# A nanobody against a DUF6966 domain-containing protein

The starting design is a 126-residue nanobody (VHH) that sits against a largely helical face of its target, a DUF6966 domain-containing protein from Alteromonadales. All structures and outcomes here are model predictions, not experimental results.

Target: MFDDMLSEMIELLKKSGNEHWTNWFQIAYDFNQSGKASESYRKVLGAYGGMGSFNDVFWNLPETEFARLEYLKGEIWNYAKANV

Starting design: QVQLVESGGGLVQAGGSLRLSCAASGNTSNVFLVGWYRQTPGSQRELVATIRVKGGFGAGNTNYVDSVKGRFTISGDNAKNTVYLQMSSLKPEDTAVYYCNLFNLNPRDETVDSYWGQGTQVTVSS

Predicted starting complex, target first:
């Protein structure tokens, strides 16, 4: 489920210590939980553009959690893109 | 099971170029992330570059540590199950053993499995 993937990614972002992206995706999650799915998808997609975006960050996480976060980044983008 | 074989290392003068290859064999159907790490004696392995080989390909599906941005390029060839690291403008500080690392999604429980190659030595002389 999209909300499950968001929730898991937010927990990994919290562990990495990245407050900016944690807050960004928390807003997207809150939109989803409020029945504002389109707003949630657009908020998510807004993170994935340009230099210095969410895609350019190296996370301070152990190896397997780093890989898990990278997996969720791809899947969350794919879902939001397909449903926006 | 996945097996990884790195190649392409060697001795090169500062300012030179090398291309590393990482050939994967075995069950690669759920591979989603491949990375290059490097290690000098007495230090922990450091991440150099990653490429997301499944999911959304677009700007930013590759990532690099700051010290190699603009000099190293990671790329993949899905037909050959191979990932490359093109290294240019090499510096003595790039001297290390370079390891290929592959992450696979376990289809049973969706946990991440990690696989490593044997490493290939890169030596950059001043």

Numbering is sequential along each chain, not an antibody scheme. The binder's CDR1 and CDR3 cover the target helix from Glu63 to Tyr71. In CDR2, Arg52 forms a salt bridge with target Glu70, while framework residues Leu47 and Val65 rest against target Phe58. Each round mutates the baseline, the best design so far, and is compared with it.

## Round 1: Gly58Pro

Taken alone, Gly58Pro is predicted to make the nanobody bind more tightly than the baseline. The glycine has no steady contact, whereas proline lies against target Trp77 and may also stiffen CDR2. Hydrogen bonds from the Gly56 backbone to target Asn78 and from Ser114 to target Glu63 disappear, but the variant still becomes the baseline.

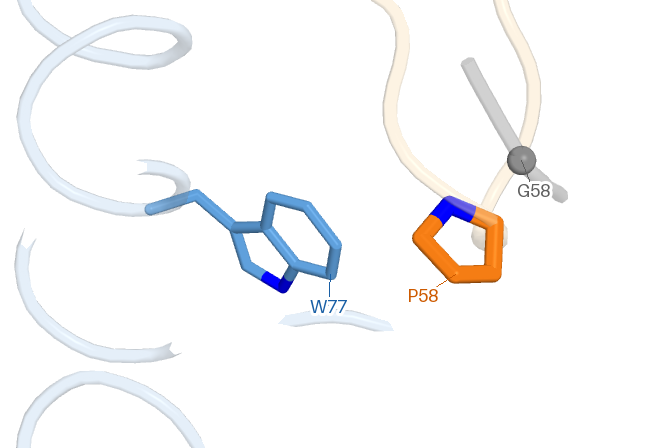
Gly58Pro beside target Trp77, with the old residue in gray, the new in orange and target residues in blue. Here and below, any dashes link polar atoms that lie close in one sampled model; the discussion ignores those that don't recur across predictions.

## Round 2: Phe57Met + Leu105Ile

The Phe57Met + Leu105Ile variant is expected to bind the target better. Met57 keeps the phenylalanine's contacts with target Tyr48, Lys73, Gly74 and Trp77, losing Asn55, and Ile105 touches target Tyr71 as leucine does. The contacts explain little, and neither mutation can be credited separately. Both carry forward.

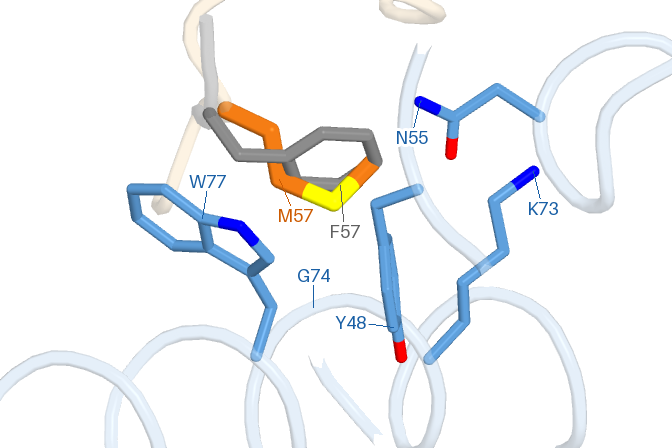
Phe57Met with target Tyr48, Asn55, Lys73, Gly74 and Trp77.

## Round 3: Phe103Trp + Val112Ile

As modeled, Phe103Trp + Val112Ile leaves the nanobody binding more tightly. Trp103 adds target Thr64 to its contacts with Glu63 and Ala67, while Ile112 adds target Ala67 to Thr64 and Arg68. The larger nonpolar side chains plausibly cover this stretch of helix more fully, although binder Leu33 loses touch with target Phe66. Both join the baseline.

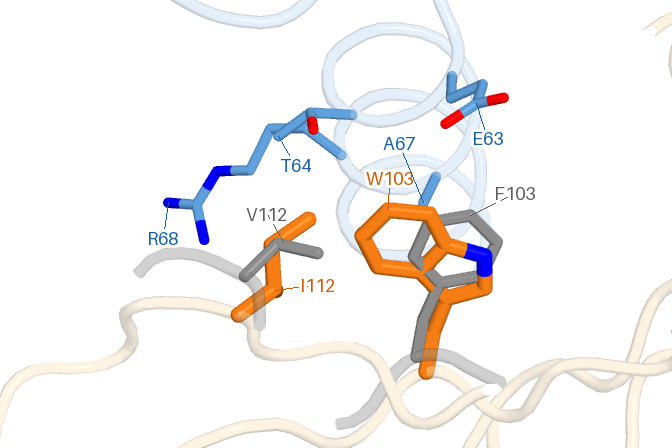
Phe103Trp and Val112Ile with target Glu63, Thr64, Ala67 and Arg68.

## Round 4: Met57Tyr + Ile105Leu

Modeling suggests that with Met57Tyr + Ile105Leu the binder loses affinity. Tyr57 retains target Tyr48 and Trp77 and gains a backbone hydrogen bond to target Asn55, which binder Pro58 now touches too. Leu105 still meets target Tyr71. These contacts do not account for the loss, and the baseline stands.

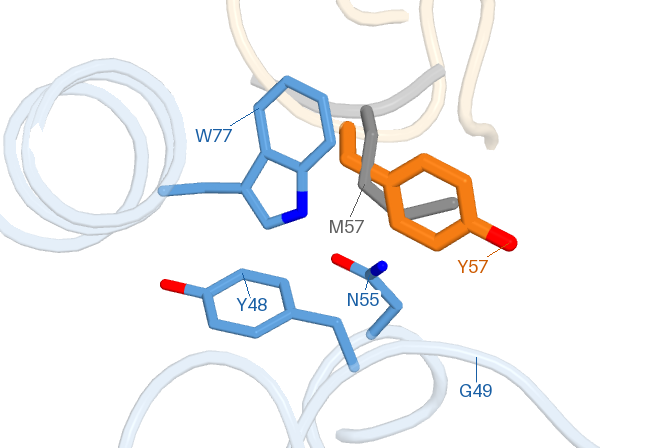
Met57Tyr with target Tyr48, Gly49, Asn55 and Trp77.

## Round 5: Glu110Gly

Glu110Gly leaves the nanobody a predicted equal of the baseline. Position 110 hydrogen-bonds to target Arg68 through its backbone, which glycine does as well, so the glutamate side chain seems to add little. The mutation is not kept.

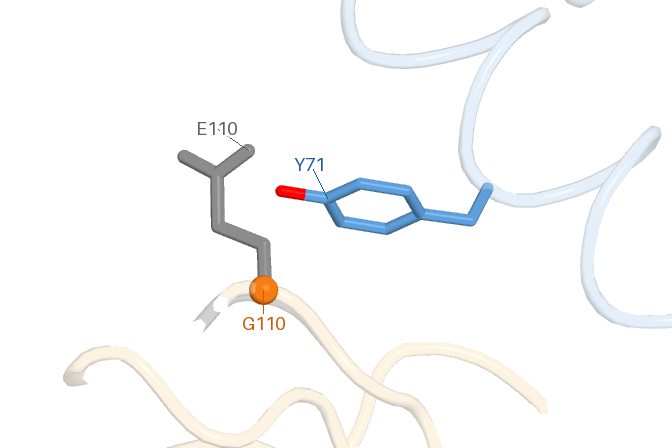
Glu110Gly near target Tyr71.

## Round 6: Met57Phe + Trp103Leu

The Met57Phe + Trp103Leu variant is predicted to bind about as tightly as the baseline. Phe57 adds target Asn55, while Leu103 gives up target Glu63 and Thr64 and holds only Ala67. Nearby, binder Phe32 and Leu33 lose target Ala67, but Phe32 gains Glu70 and Ile112 gains Tyr71. Gains and losses may cancel, and the baseline is unchanged.

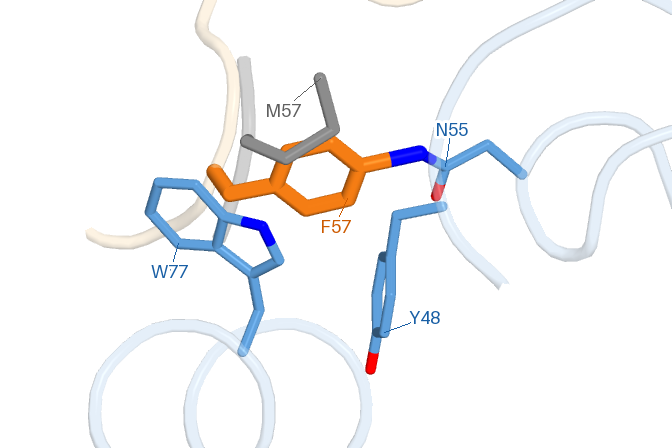
Met57Phe with target Tyr48, Asn55 and Trp77.

## Round 7: Gly55Ser + Glu110Arg

The Gly55Ser + Glu110Arg variant is predicted to bind the target better. Gly55 only grazes target Asn78, and serine has no steady contact. Arg110 keeps the backbone hydrogen bond to target Arg68. Elsewhere, binder Asn63 gains a hydrogen bond to the backbone of target Val57, and Gly56 loses its bond to target Asn78. The source of the gain is unclear, but both mutations carry forward.

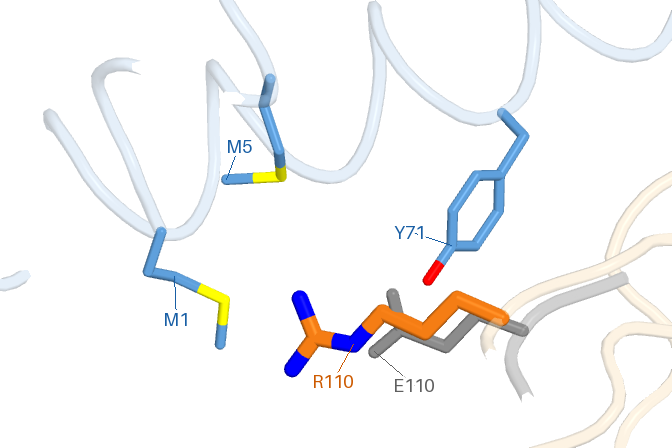
Glu110Arg with target Met1, Met5 and Tyr71.

## Round 8: Met57Phe + Arg110Gly

Met57Phe + Arg110Gly is expected to leave the nanobody binding less tightly. Phe57 again adds target Asn55, and Gly110 preserves the backbone bond to target Arg68. The arginine side chain may contribute something these contacts miss, though Phe57 could also be responsible. Neither mutation is kept.

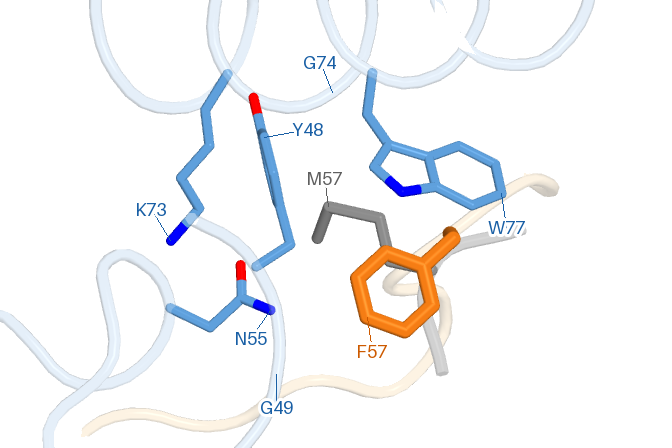
Met57Phe with target Tyr48, Asn55, Lys73, Gly74 and Trp77.

## Round 9: Arg110Tyr

Modeling suggests that with Arg110Tyr the binder retains its affinity. The backbone bond to target Arg68 persists once more. Since neutral tyrosine does about as well, a positive charge appears unnecessary here. Arg110 stays in the baseline.

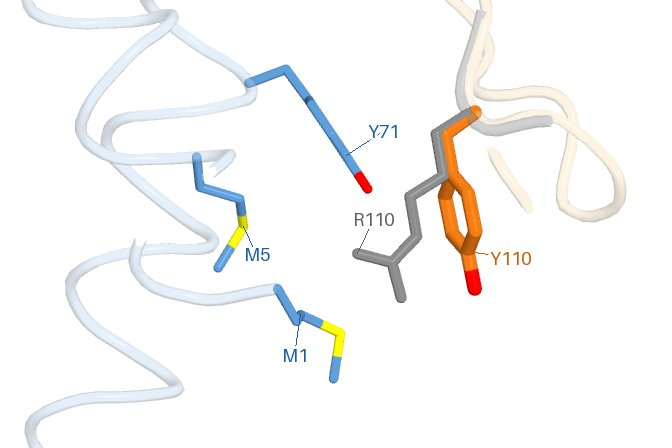
Arg110Tyr with target Met1, Met5 and Tyr71.

## Round 10: Pro58Leu + Ile112Asn

Pro58Leu + Ile112Asn is predicted to make a much weaker binder. Leu58 keeps target Trp77 and adds Tyr48, but lacks proline's backbone constraint. Asn112 hydrogen-bonds to target Arg68 and touches Tyr71, abandoning Thr64 and Ala67. A looser loop, lost nonpolar cover or both could outweigh the new contacts. The baseline stands.

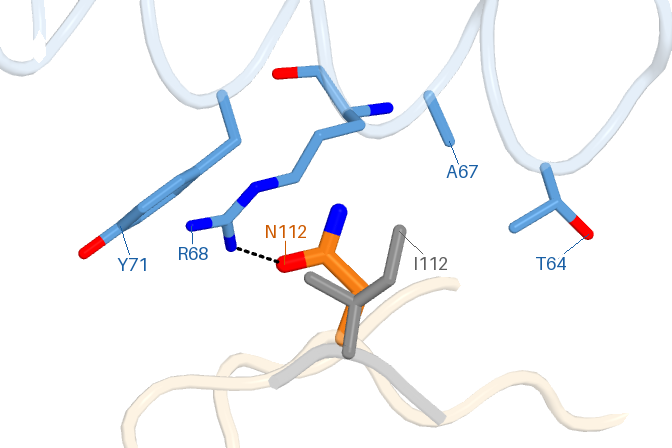
Ile112Asn with target Thr64, Ala67, Arg68 and Tyr71.

## Round 11: Leu33His + Pro58Trp

The Leu33His + Pro58Trp variant is expected to bind far less tightly than the baseline. It has no reliable modeled placement, so its contacts cannot be read. Polar histidine may suit Leu33's spot against target Ala67 and Glu70 poorly, and tryptophan may be too bulky beside target Trp77. Both are dropped.

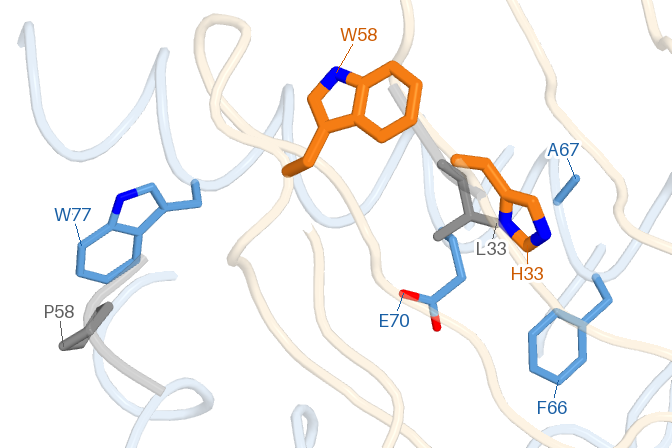
Leu33His and Pro58Trp laid onto the baseline's pose, with target Phe66, Ala67, Glu70 and Trp77.

## Round 12: Leu33Pro + Ala59Val

The Leu33Pro + Ala59Val variant is predicted to bind far worse, and again its position on the target is uncertain. In the baseline, Leu33 meets target Ala67 and Glu70, and the Ala59 backbone hydrogen-bonds to target Asn55. Either mutation could disturb those contacts, and neither is kept.

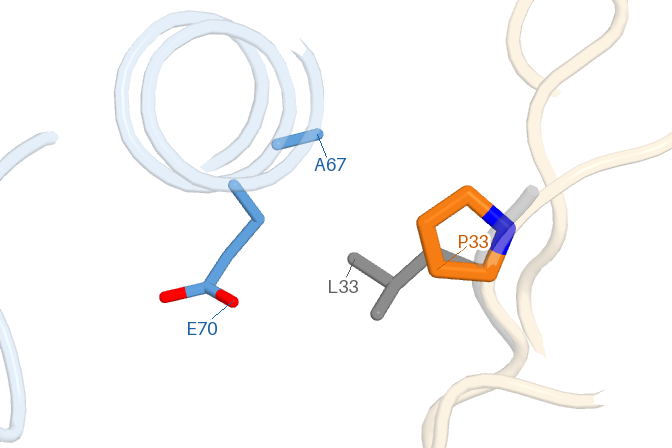
Leu33Pro laid onto the baseline's pose, with target Ala67 and Glu70.

## Round 13: Leu33Pro

As modeled, Leu33Pro by itself leaves the nanobody binding far less tightly. No dependable binding arrangement emerges, so this mutation is enough to explain round 12, and Ala59Val remains unjudged. Proline likely shortens the reach toward target Ala67 and Glu70 and may distort the end of CDR1. Leu33 stays.

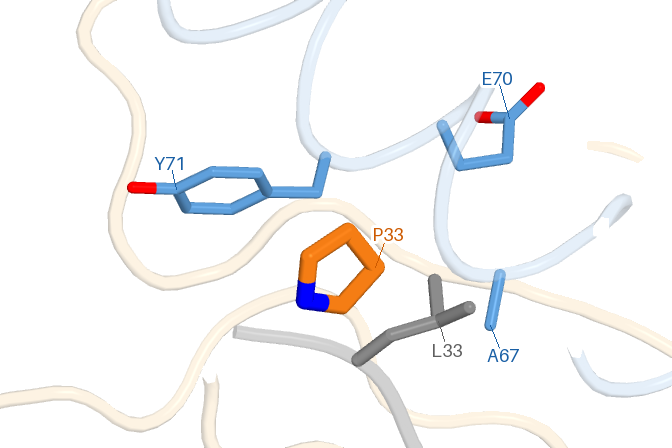
Leu33Pro with target Ala67, Glu70 and Tyr71.

## Round 14: Met57Phe + Trp103Leu

Modeling suggests that with Met57Phe + Trp103Leu, now on the baseline from round 7, the binder retains its affinity. Phe57 adds target Asn55, Lys73 and Gly74, while Leu103 again holds only target Ala67. Broader contact in CDR2 may offset the narrower contact in CDR3. The pair is not adopted.

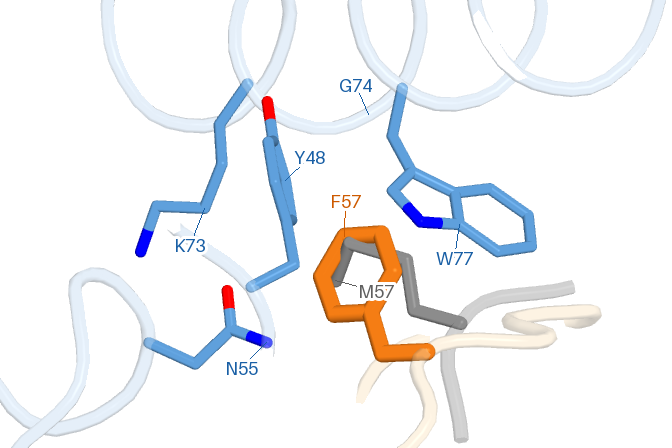
Met57Phe with target Tyr48, Asn55, Lys73, Gly74 and Trp77.

## Round 15: Ile105Tyr + Ile112Asn

Ile105Tyr + Ile112Asn is predicted to make a weaker binder. Tyr105 keeps target Tyr71, while Asn112 again trades target Thr64 and Ala67 for Tyr71 and a hydrogen bond to Arg68. Binder Arg52 and Asn63 also lose their hydrogen bonds to the target backbone. Asn112 is a suspect, being shared with round 10, but is never tested alone. The baseline stands.

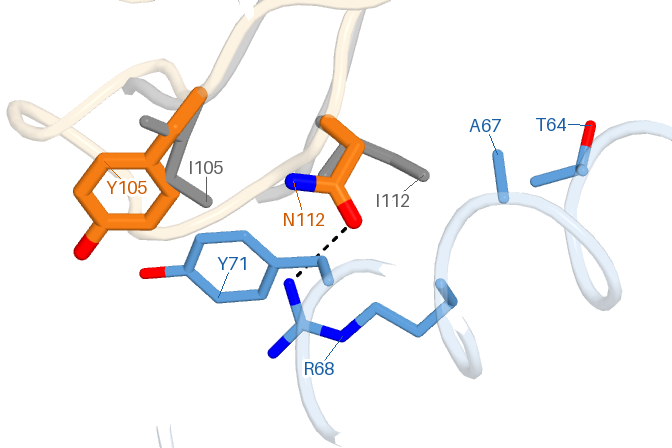
Ile105Tyr and Ile112Asn with target Thr64, Ala67, Arg68 and Tyr71.

## Round 16: Leu33Val + Arg52Phe

The Leu33Val + Arg52Phe variant is expected to bind far less tightly, and the model cannot place it with confidence. Phenylalanine can form neither Arg52's salt bridge with target Glu70 nor its hydrogen bond to that residue's backbone. Valine also has less reach than leucine, so the blame cannot be assigned. Both are dropped.

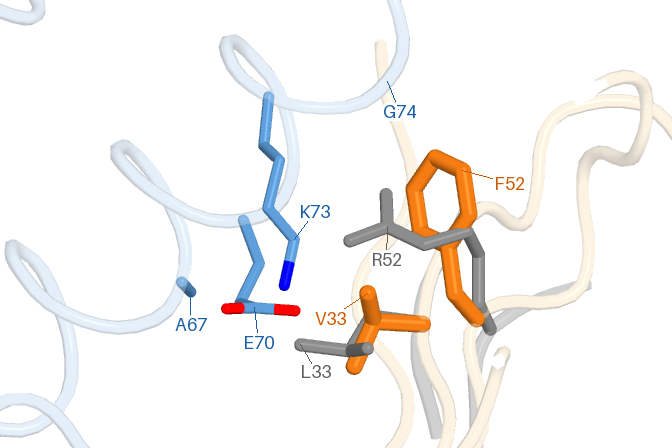
Leu33Val and Arg52Phe with target Ala67, Glu70, Lys73 and Gly74.

## Round 17: Leu33Arg + Ile112Arg

The Leu33Arg + Ile112Arg variant is predicted to bind far worse, with no trustworthy pose to inspect. Both mutations put a long, charged side chain where a nonpolar one covers target Ala67, and Arg112 could also be repelled by target Arg68. The baseline is unchanged.

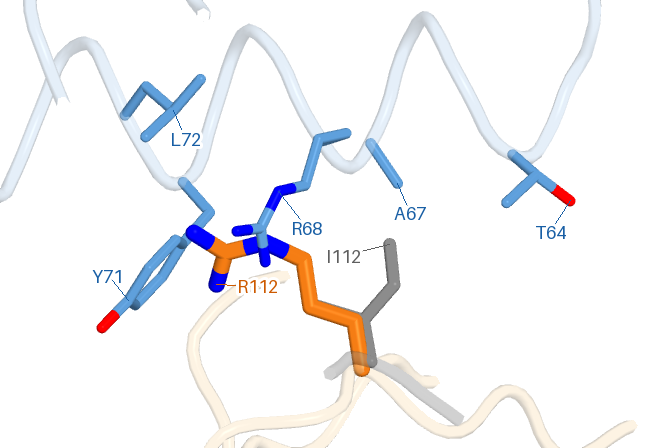
Ile112Arg laid onto the baseline's pose, with target Thr64, Ala67, Arg68, Tyr71 and Leu72.

## Round 18: Trp103Ser + Ile112Gln

Trp103Ser + Ile112Gln is expected to leave the nanobody binding less tightly. Ser103 only brushes target Ala67, while Gln112 keeps target Ala67 and Arg68 and hydrogen-bonds to the Thr64 backbone. Binder Arg45 loses its salt bridge with target Glu63, and Asn63 and Arg110 lose their hydrogen bonds to the target. Thinner nonpolar cover may loosen the wider interface. Neither mutation is kept.

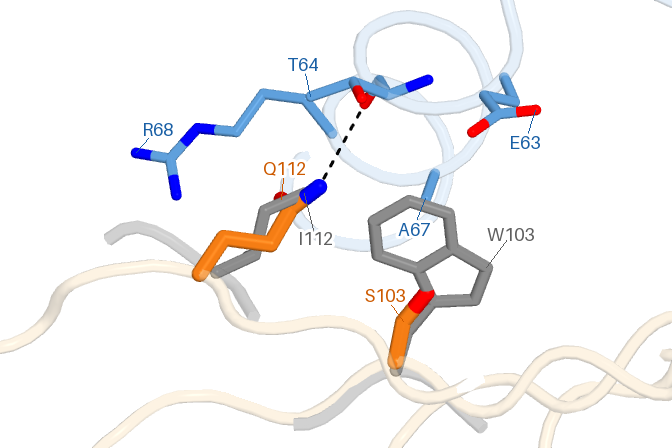
Trp103Ser and Ile112Gln with target Glu63, Thr64, Ala67 and Arg68.

## Round 19: Arg52Leu

Modeling suggests that with Arg52Leu the binder loses much of its affinity, and no convincing pose remains. Leucine removes a positive charge near target Lys73, but also the salt bridge and hydrogen bond to target Glu70. Those bonds appear to matter far more than any repulsion, which fits round 16. Arg52 stays.

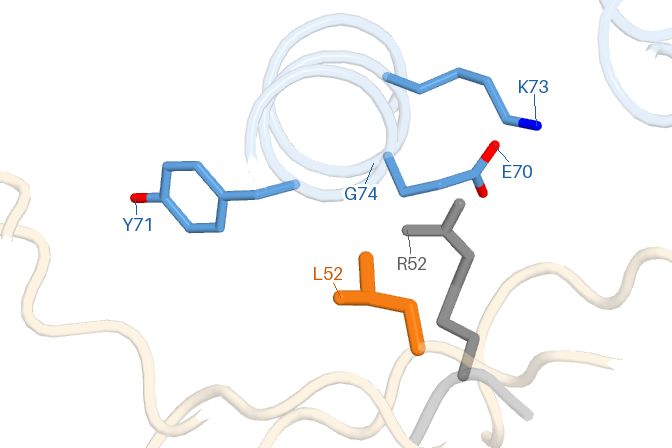
Arg52Leu with target Glu70, Tyr71, Lys73 and Gly74.

## The final design

The best design is the baseline from round 7, carrying Gly55Ser + Phe57Met + Gly58Pro + Phe103Trp + Leu105Ile + Glu110Arg + Val112Ile. It is predicted to bind far better than the start, with a confidently modeled interface.

Final design: QVQLVESGGGLVQAGGSLRLSCAASGNTSNVFLVGWYRQTPGSQRELVATIRVKSGMPAGNTNYVDSVKGRFTISGDNAKNTVYLQMSSLKPEDTAVYYCNLWNINPRDRTIDSYWGQGTQVTVSS

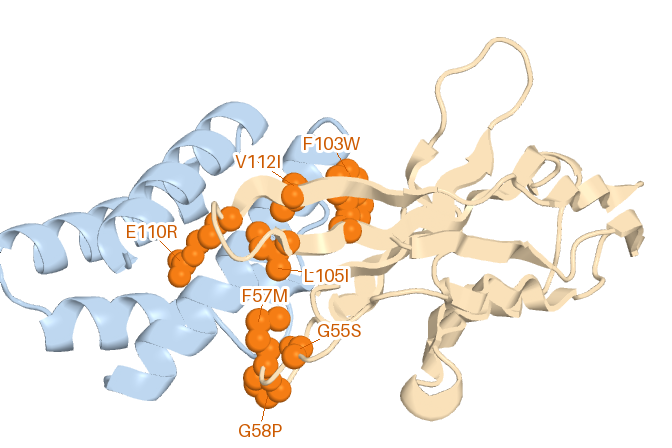
The final complex, with the target in pale blue, the binder in pale orange and side chains that differ from the start as orange spheres.

## What this target wants from a binder

The predictions favor keeping two of the binder's starting residues: Arg52, paired with target Glu70, and Leu33, against target Ala67 and Glu70. Every variant that changes either fares far worse, although only Arg52Leu and Leu33Pro are tested alone.

Around target Thr64, Ala67 and Arg68, they favor sizeable nonpolar side chains: isoleucine at binder position 112 and tryptophan at 103, where leucine is tolerated alongside Phe57. Polar or charged replacements, always tested with a second mutation, are best avoided even when they add a hydrogen bond.

At target Tyr48 and Trp77, the predictions favor binder Pro58 beside a hydrophobic residue such as Met57, while variants with leucine or tryptophan at 58 do badly. Binder Ile105 covers target Tyr71, and position 110 bonds through its backbone, with arginine and tyrosine about equal. The framework contacts are untested but worth preserving: Arg45's salt bridge with target Glu63, and Leu47, Asn63 and Val65 around target Phe58.